Refining a minibinder against an ascorbate-specific phosphotransferase IIB component

The binder covered a largely nonpolar surface on the ascorbate-specific phosphotransferase enzyme IIB component from Bacillota. There, a loop rich in methionine and glycine runs into a helix, with a pair of valines nearby and several polar and charged residues completing the site.

Target sequence: MNIMTVCGMGMGSSLILKMNVDDILKKNGIKADVEACDLGSVNGKATDLVITTYELKSQIEDKGFNVVYVHNVVDKKSIEEIVLEAINNLNK

Starting minibinder, 94 residues: GRRVLYYEIIYADDNEYVRFRSATENGKTYLEKFENEKLVERKEVKSVYEAERYGKREMKRQFGEQFSKFPPNKPYYVYDGIFFYNSMREVEVQ

Predicted starting complex, target first:
Amino acid sequence: MNIMTVCGMGMGSSLILKMNVDDILKKNGIKADVEACDLGSVNGKATDLVITTYELKSQIEDKGFNVVYVHNVVDKKSIEEIVLEAINNLNK
Amino acid sequence: GRRVLYYEIIYADDNEYVRFRSATENGKTYLEKFENEKLVERKEVKSVYEAERYGKREMKRQFGEQFSKFPPNKPYYVYDGIFFYNSMREVEVQ
Repeated sequence: MNIMTVCGMGMGSSLILKMNVDDILKKNGIKADVEACDLGSVNGKATDLVITTYELKSQIEDKGFNVVYVHNVVDKKSIEEIVLEAINNLNK
Repeated sequence: GRRVLYYEIIYADDNEYVRFRSATENGKTYLEKFENEKLVERKEVKSVYEAERYGKREMKRQFGEQFSKFPPNKPYYVYDGIFFYNSMREVEVQ
């Protein structure tokens, strides 16, 4: 399973999000590779799931990814709920 | 898409997520401050380099003790639950 964390023009938010997602995957015994990307580098990449923020919705939603949105990249509890639901939906 | 210069500096811990970034709108350059994902301040600057100068100054003023532990040659650093990021880079805009 490949996951991309995506943020706008910088790498900062996607790195924070990657760290939190890596911790969530480890806590839950889920094996997946997480790559932090900026928006300018996602075109043509293949991934099972994109995790991003609502700031990017209008710029990412039409790129053909499976996308979930978080409200705050440091809110570990909220991110965990969203990420685990998304992974469960991929396993259906 | 075209490539533009972009600056971003971040402090984050379990309680605070403070981000400054450069932004370009209608040919003008700004430094934008976010607190916990919310834009709280926006200031026109002369260039992305001026955004970097002001962003570093404000980050050092607000988090100077914690920021002094950040190695000068890394774009990011994680220490004891604290995340720092400081980067000037070219990025592609759509």

All structures and binding effects here were computed, not measured, and may be mistaken. Each design was made from, and compared with, the best one so far, called the working design. Substitutions always refer to the binder.

The first design combined E37N and V91I, and it scored about level with the start. In a binder loop, Glu37 had rested against target Asn72 and hydrogen bonded to the backbone of target Val73. Asn37 bonded to the backbone of target His71 instead, while Ile91 kept valine's contact with target Met9. Binder Arg19 lost its salt bridge to target Glu55, with no evident net cost.

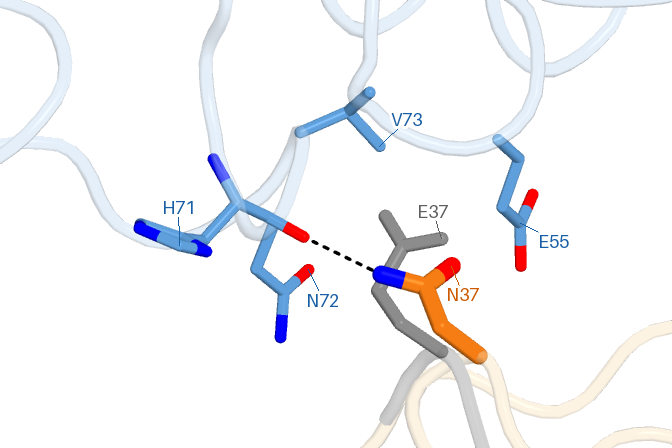
E37N near target Glu55, His71, Asn72 and Val73, with the old side chain in gray, the new one in orange and target residues in blue. Dashes in these pictures mark polar contacts in a single prediction; the text follows the consensus of the predictions, so the two can differ.

With I10V and Y85K, the design came out far behind in the prediction. It could not be placed reliably on the target, so only the old contacts offered clues. Binder Ile10 had lain against target Gly12, and binder Tyr85 had covered target Met11, Gly12 and Leu15 while hydrogen bonding to the Met11 backbone. A charged lysine probably suited this nonpolar patch poorly, although the shorter valine may have contributed.

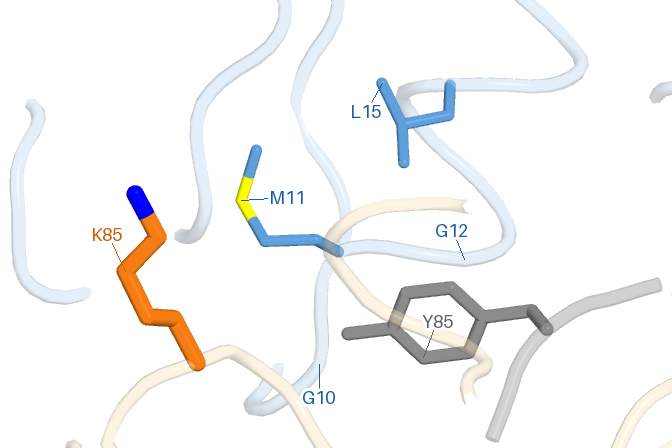
Y85K, overlaid on the working design's pose, with target Gly10, Met11, Gly12 and Leu15.

Y85M and R89H together left the modelled interaction about as strong as before. Met85 still touched target Met11 and Gly12 but gave up Leu15 and the hydrogen bond. His89 lost arginine's links to target Asp38 and the Met9 backbone, and the salt bridges to target Glu55 also disappeared. New contacts, from binder Arg19 to the target Met9 backbone and from binder Glu37 to target Val73, may have compensated.

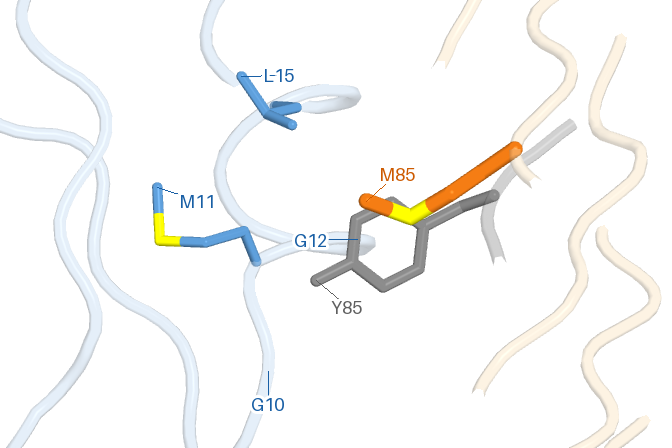
Y85M beside target Gly10, Met11, Gly12 and Leu15.

Pairing Y85F with E92H was expected to leave affinity essentially unchanged. Phe85 retained the ring's contacts with target Met11, Gly12 and Leu15, but lacked the hydroxyl for a hydrogen bond. His92 lost a marginal contact with target Gly40, and binder Arg19 again parted from target Glu55. Taken together, lysine, methionine and phenylalanine suggested that nonpolar bulk mattered more at binder position 85 than the hydroxyl.

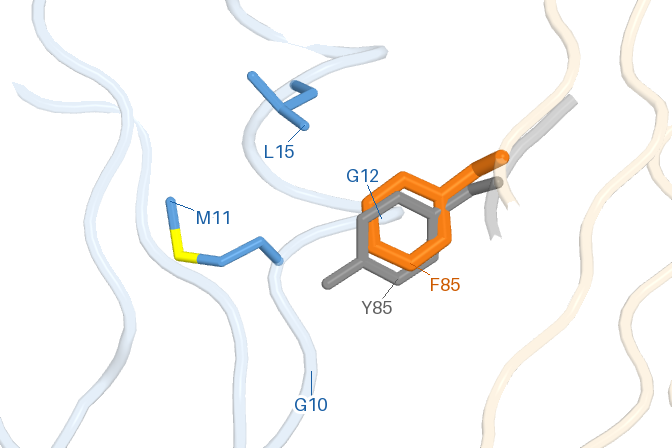
Y85F beside target Gly10, Met11, Gly12 and Leu15.

The design carrying E37Y and V91M scored below the working design. Tyr37 lay against target Asn72 and Val73 without the backbone hydrogen bond, and Met91 still met target Met9. The lost bond or methionine's greater flexibility could have mattered, but the contacts did not single out a cause.

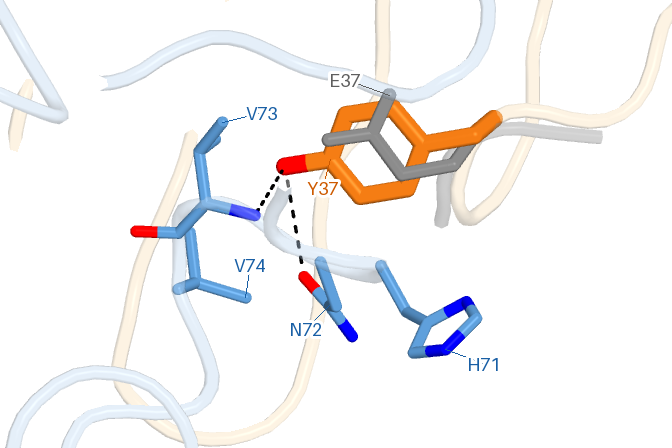
E37Y with target His71, Asn72, Val73 and Val74.

Next came R21Y, R89Y, E92Q and Q94T, which made binding far less likely by the model. No dependable complex emerged. Binder Arg21 and Arg89 had paired with target Glu55 and Asp38, whereas binder positions 92 and 94 had little or no contact. Both salt bridges had vanished without a net penalty in the Y85M and R89H design, so accommodating the bulky rings may have been part of the difficulty.

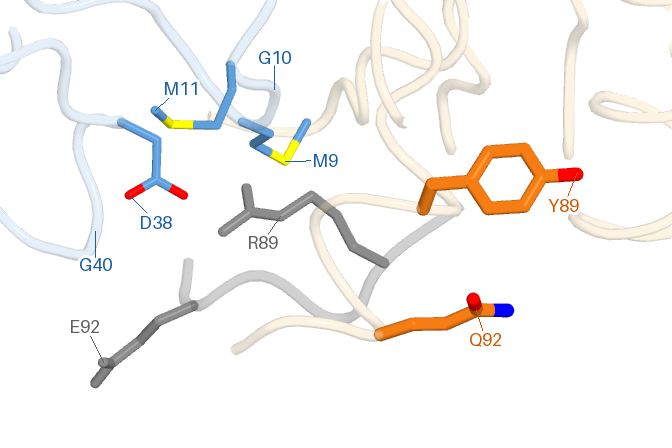
R89Y and E92Q, overlaid on the working design's pose, near target Met9, Asp38 and Gly40.

D13W with E37T made no clear difference in the prediction. Trp13 lost aspartate's faint contact with target Val74, and Thr37 touched target Asn72 without a hydrogen bond. Binder Ile10 gained contact with target Ile16, perhaps offsetting the loss of links from binder Asp14 to target Lys76 and from binder Tyr17 to target Ser13.

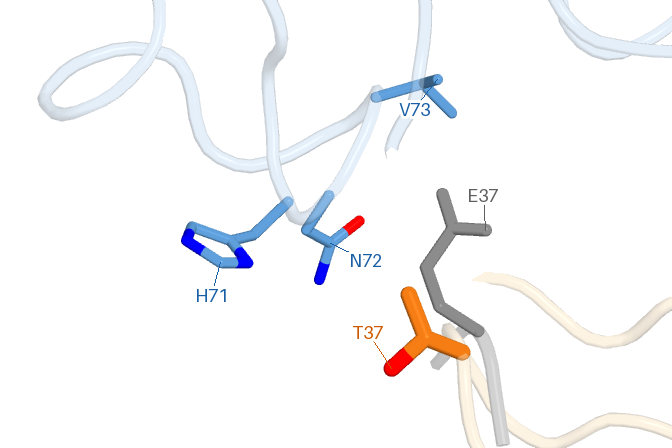
E37T with target His71, Asn72 and Val73.

A design with V4M, R19H, E37W and R89D scored about the same as the working design. His19 traded arginine's salt bridge for contact with target Met9, and Trp37 spread across target Met9, Ser13 and Val73. Met4 and Asp89 made no lasting contact, while binder Tyr6 and Arg21 lost theirs. Gains and losses apparently balanced, and the starting sequence remained the working design.

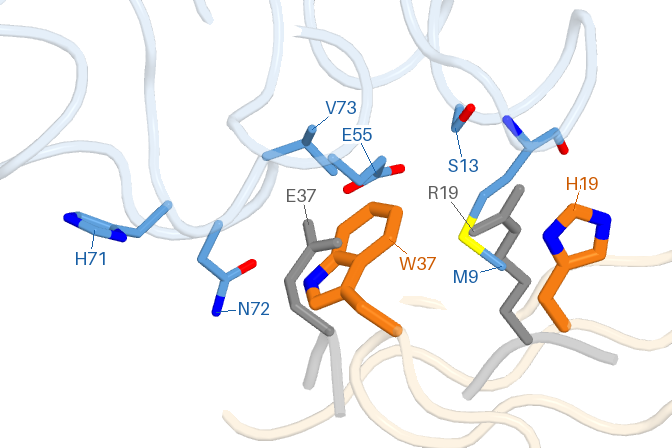
E37W and R19H near target Met9, Ser13, Glu55 and Val73.

After D13I and F83P, the modelled interaction became much weaker, and the binder's placement was uncertain. Binder Asp13 had only grazed target Val74, but binder Phe83 had covered Leu15, Ile16 and Met19 on the target helix. Proline was the likelier cause, since it removes that ring and lacks the backbone NH used in pairing strands.

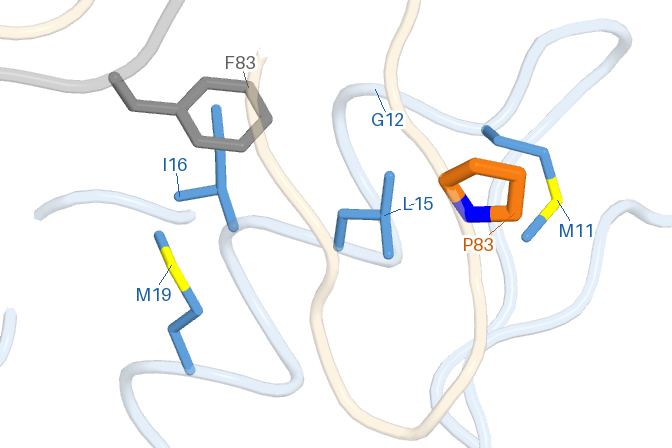
F83P, overlaid on the working design's pose, with target Gly12, Leu15, Ile16 and Met19.

Y17I and R19M, both on the binder's second strand, came out ahead in the prediction. Tyr17 had hydrogen bonded to target Ser13 and touched target Ile16, Val73 and Val74, of which Ile17 kept only Val74. Binder Met19 merely brushed target Ser13 in place of the salt bridge to Glu55. However, binder Glu8 gained contact with target Gly10 and a hydrogen bond to the target Met11 backbone, and binder Glu37 settled against target Val73. Smaller side chains may have let their neighbours fit more closely. This became the working design.

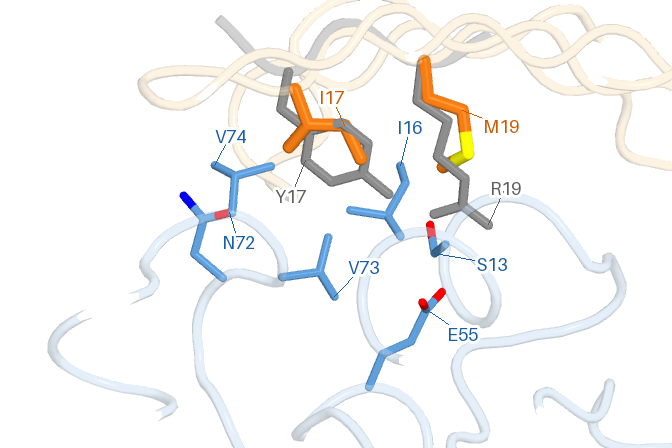
Y17I and R19M near target Ser13, Ile16, Glu55, Val73 and Val74.

Adding E37N and I82K was expected to enhance affinity, and both were carried forward. Asn37 kept the hydrogen bond to the target Val73 backbone with less packing, while Lys82, like the isoleucine, stayed clear of the target. Binder Ile17 now reached target Val73, though binder Glu8 lost its bond to target Met11 and binder Val78 left target Met19. These shifts did not clearly explain the gain, and E37N had earlier appeared in a design that scored level.

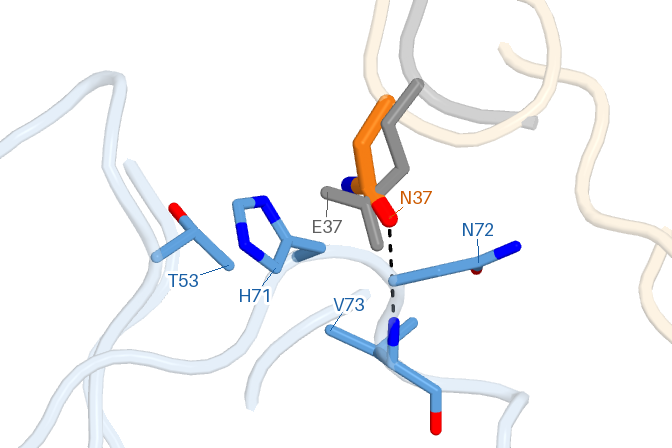
E37N with target Thr53, His71, Asn72 and Val73.

The combination of I10Y, I17F, R21H and Y76M scored far below the working design and gave no trustworthy arrangement. It altered contacts across the site, at target Gly12, Val73 and Val74, Glu55, and Leu15 and Met19. Glycine lets a partner approach very closely, so a tyrosine opposite target Gly12 may have caused crowding, but any of the substitutions could have contributed.

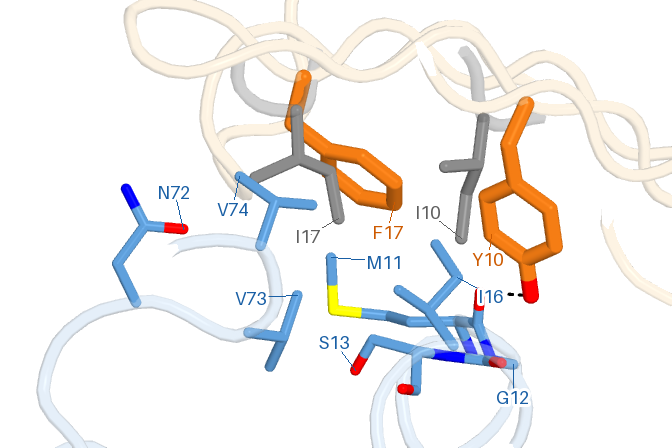
I17F and I10Y near target Gly12, Ser13, Ile16, Val73 and Val74.

With T24A, E35V, Q66W and E92L, the modelled interaction grew stronger, giving a new working design. The first three positions had no persistent target contact before or after, and Leu92 skimmed target Gly40 as glutamate had. The contacts did not explain the result, though an effect on the binder's own fold was possible.

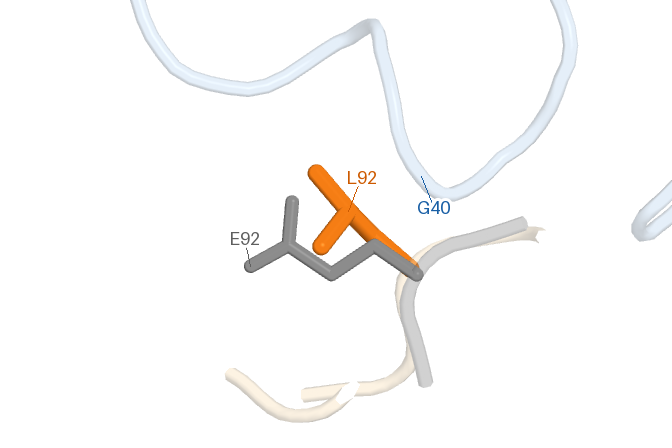
E92L beside target Gly40.

R21K and F83N made the design much less likely to bind, by the model, and left its position unresolved. Lysine preserved the positive charge that had faced target Glu55, albeit with less reach. Asparagine put a small polar group where a ring had covered target Leu15, Ile16 and Met19. As with proline, this pointed to a need for binder Phe83, although neither design changed it alone.

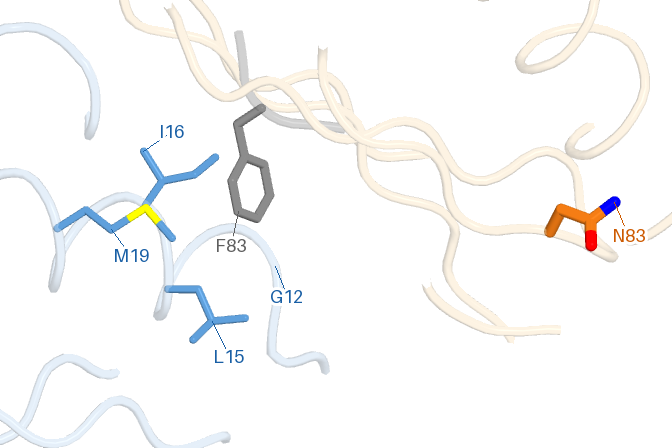
F83N, overlaid on the working design's pose, with target Gly12, Leu15, Ile16 and Met19.

I10T with Y76R fell far behind in the prediction. Thr10 still touched target Gly12, but Arg76 scarcely reached target Leu15, where tyrosine had rested. Binder Tyr6 lost target Met9 and Gly10, and binder Arg21 lost target Glu55. New contacts with target Met11, Ser13 and Ile16 did not make up the difference. Polar side chains on this nonpolar face probably disturbed the binder's seating.

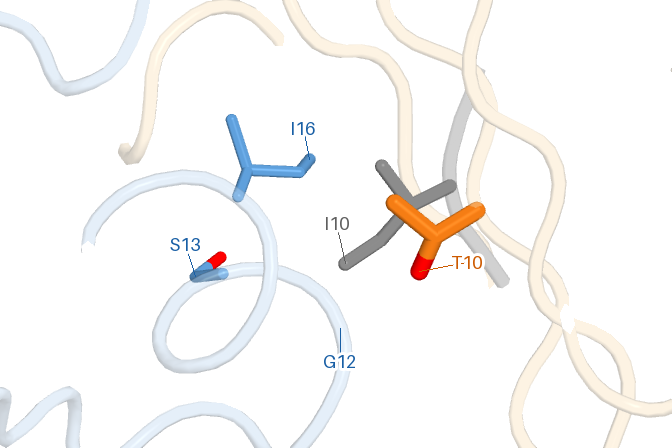
I10T with target Gly12, Ser13 and Ile16.

Y6F and Q94M were expected to reduce affinity. Phe6 kept tyrosine's contacts with target Met9 and Gly10, while Met94 lost a light touch on target Asn43. Binder Arg21 even gained hydrogen bonds to target Ser13 and the Cys7 backbone, so the contacts left the decline unexplained.

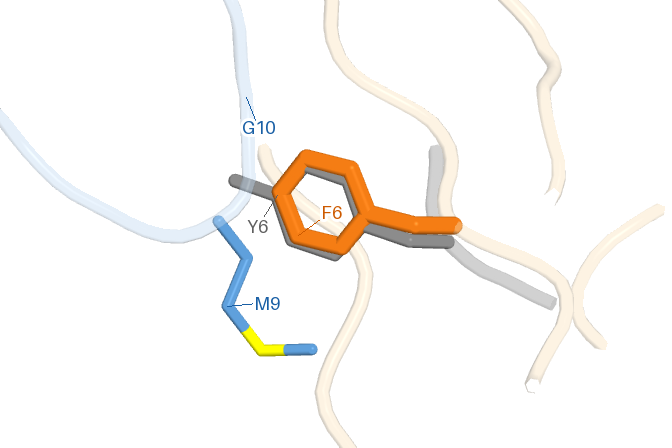
Y6F beside target Met9 and Gly10.

The best design overall carried Y17I, R19M, T24A, E35V, E37N, Q66W, I82K and E92L. It came out far ahead of the start in the prediction, with a confidently modelled interface.

Final sequence: GRRVLYYEIIYADDNEIVMFRSAAENGKTYLEKFVNNKLVERKEVKSVYEAERYGKREMKRQFGEWFSKFPPNKPYYVYDGKFFYNSMREVLVQ

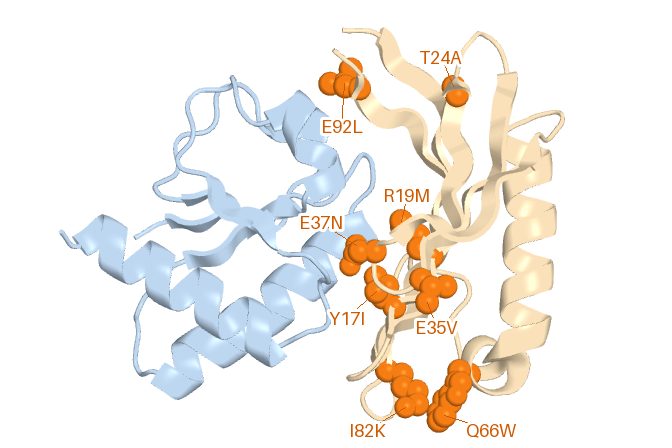
The final complex, with the target in pale blue, the binder in pale orange and side chains that differ from the start as orange spheres.

For this target, the predictions favored a sheet with a nonpolar face. Binder Tyr76, Val78, Phe83 and Tyr85 covered the target helix from Met11 to Met19, with an aromatic ring apparently preferred at position 83 and phenylalanine or methionine tolerated at 85. Binder Ile10 fitted against target Gly12, whose backbone bonded to binder Glu8, and binder Tyr6, Val91 and Val93 gathered around target Met9. Near target Val73 and Val74, the favored combination was binder Ile17, accompanied by an uncharged Met19, with Asn37 bonding to the target backbone.

Salt bridges from binder Asp14, Arg21 and Arg89 to target Lys76, Glu55 and Asp38 completed the interface, though each could be lost without a net predicted penalty when other contacts formed. The predictions disfavored designs that put charge at binder positions 76 or 85, placed proline or a small polar residue at 83, replaced Ile10, or set tyrosines at both 21 and 89. Because substitutions always came in groups, these preferences for individual positions remain inferences.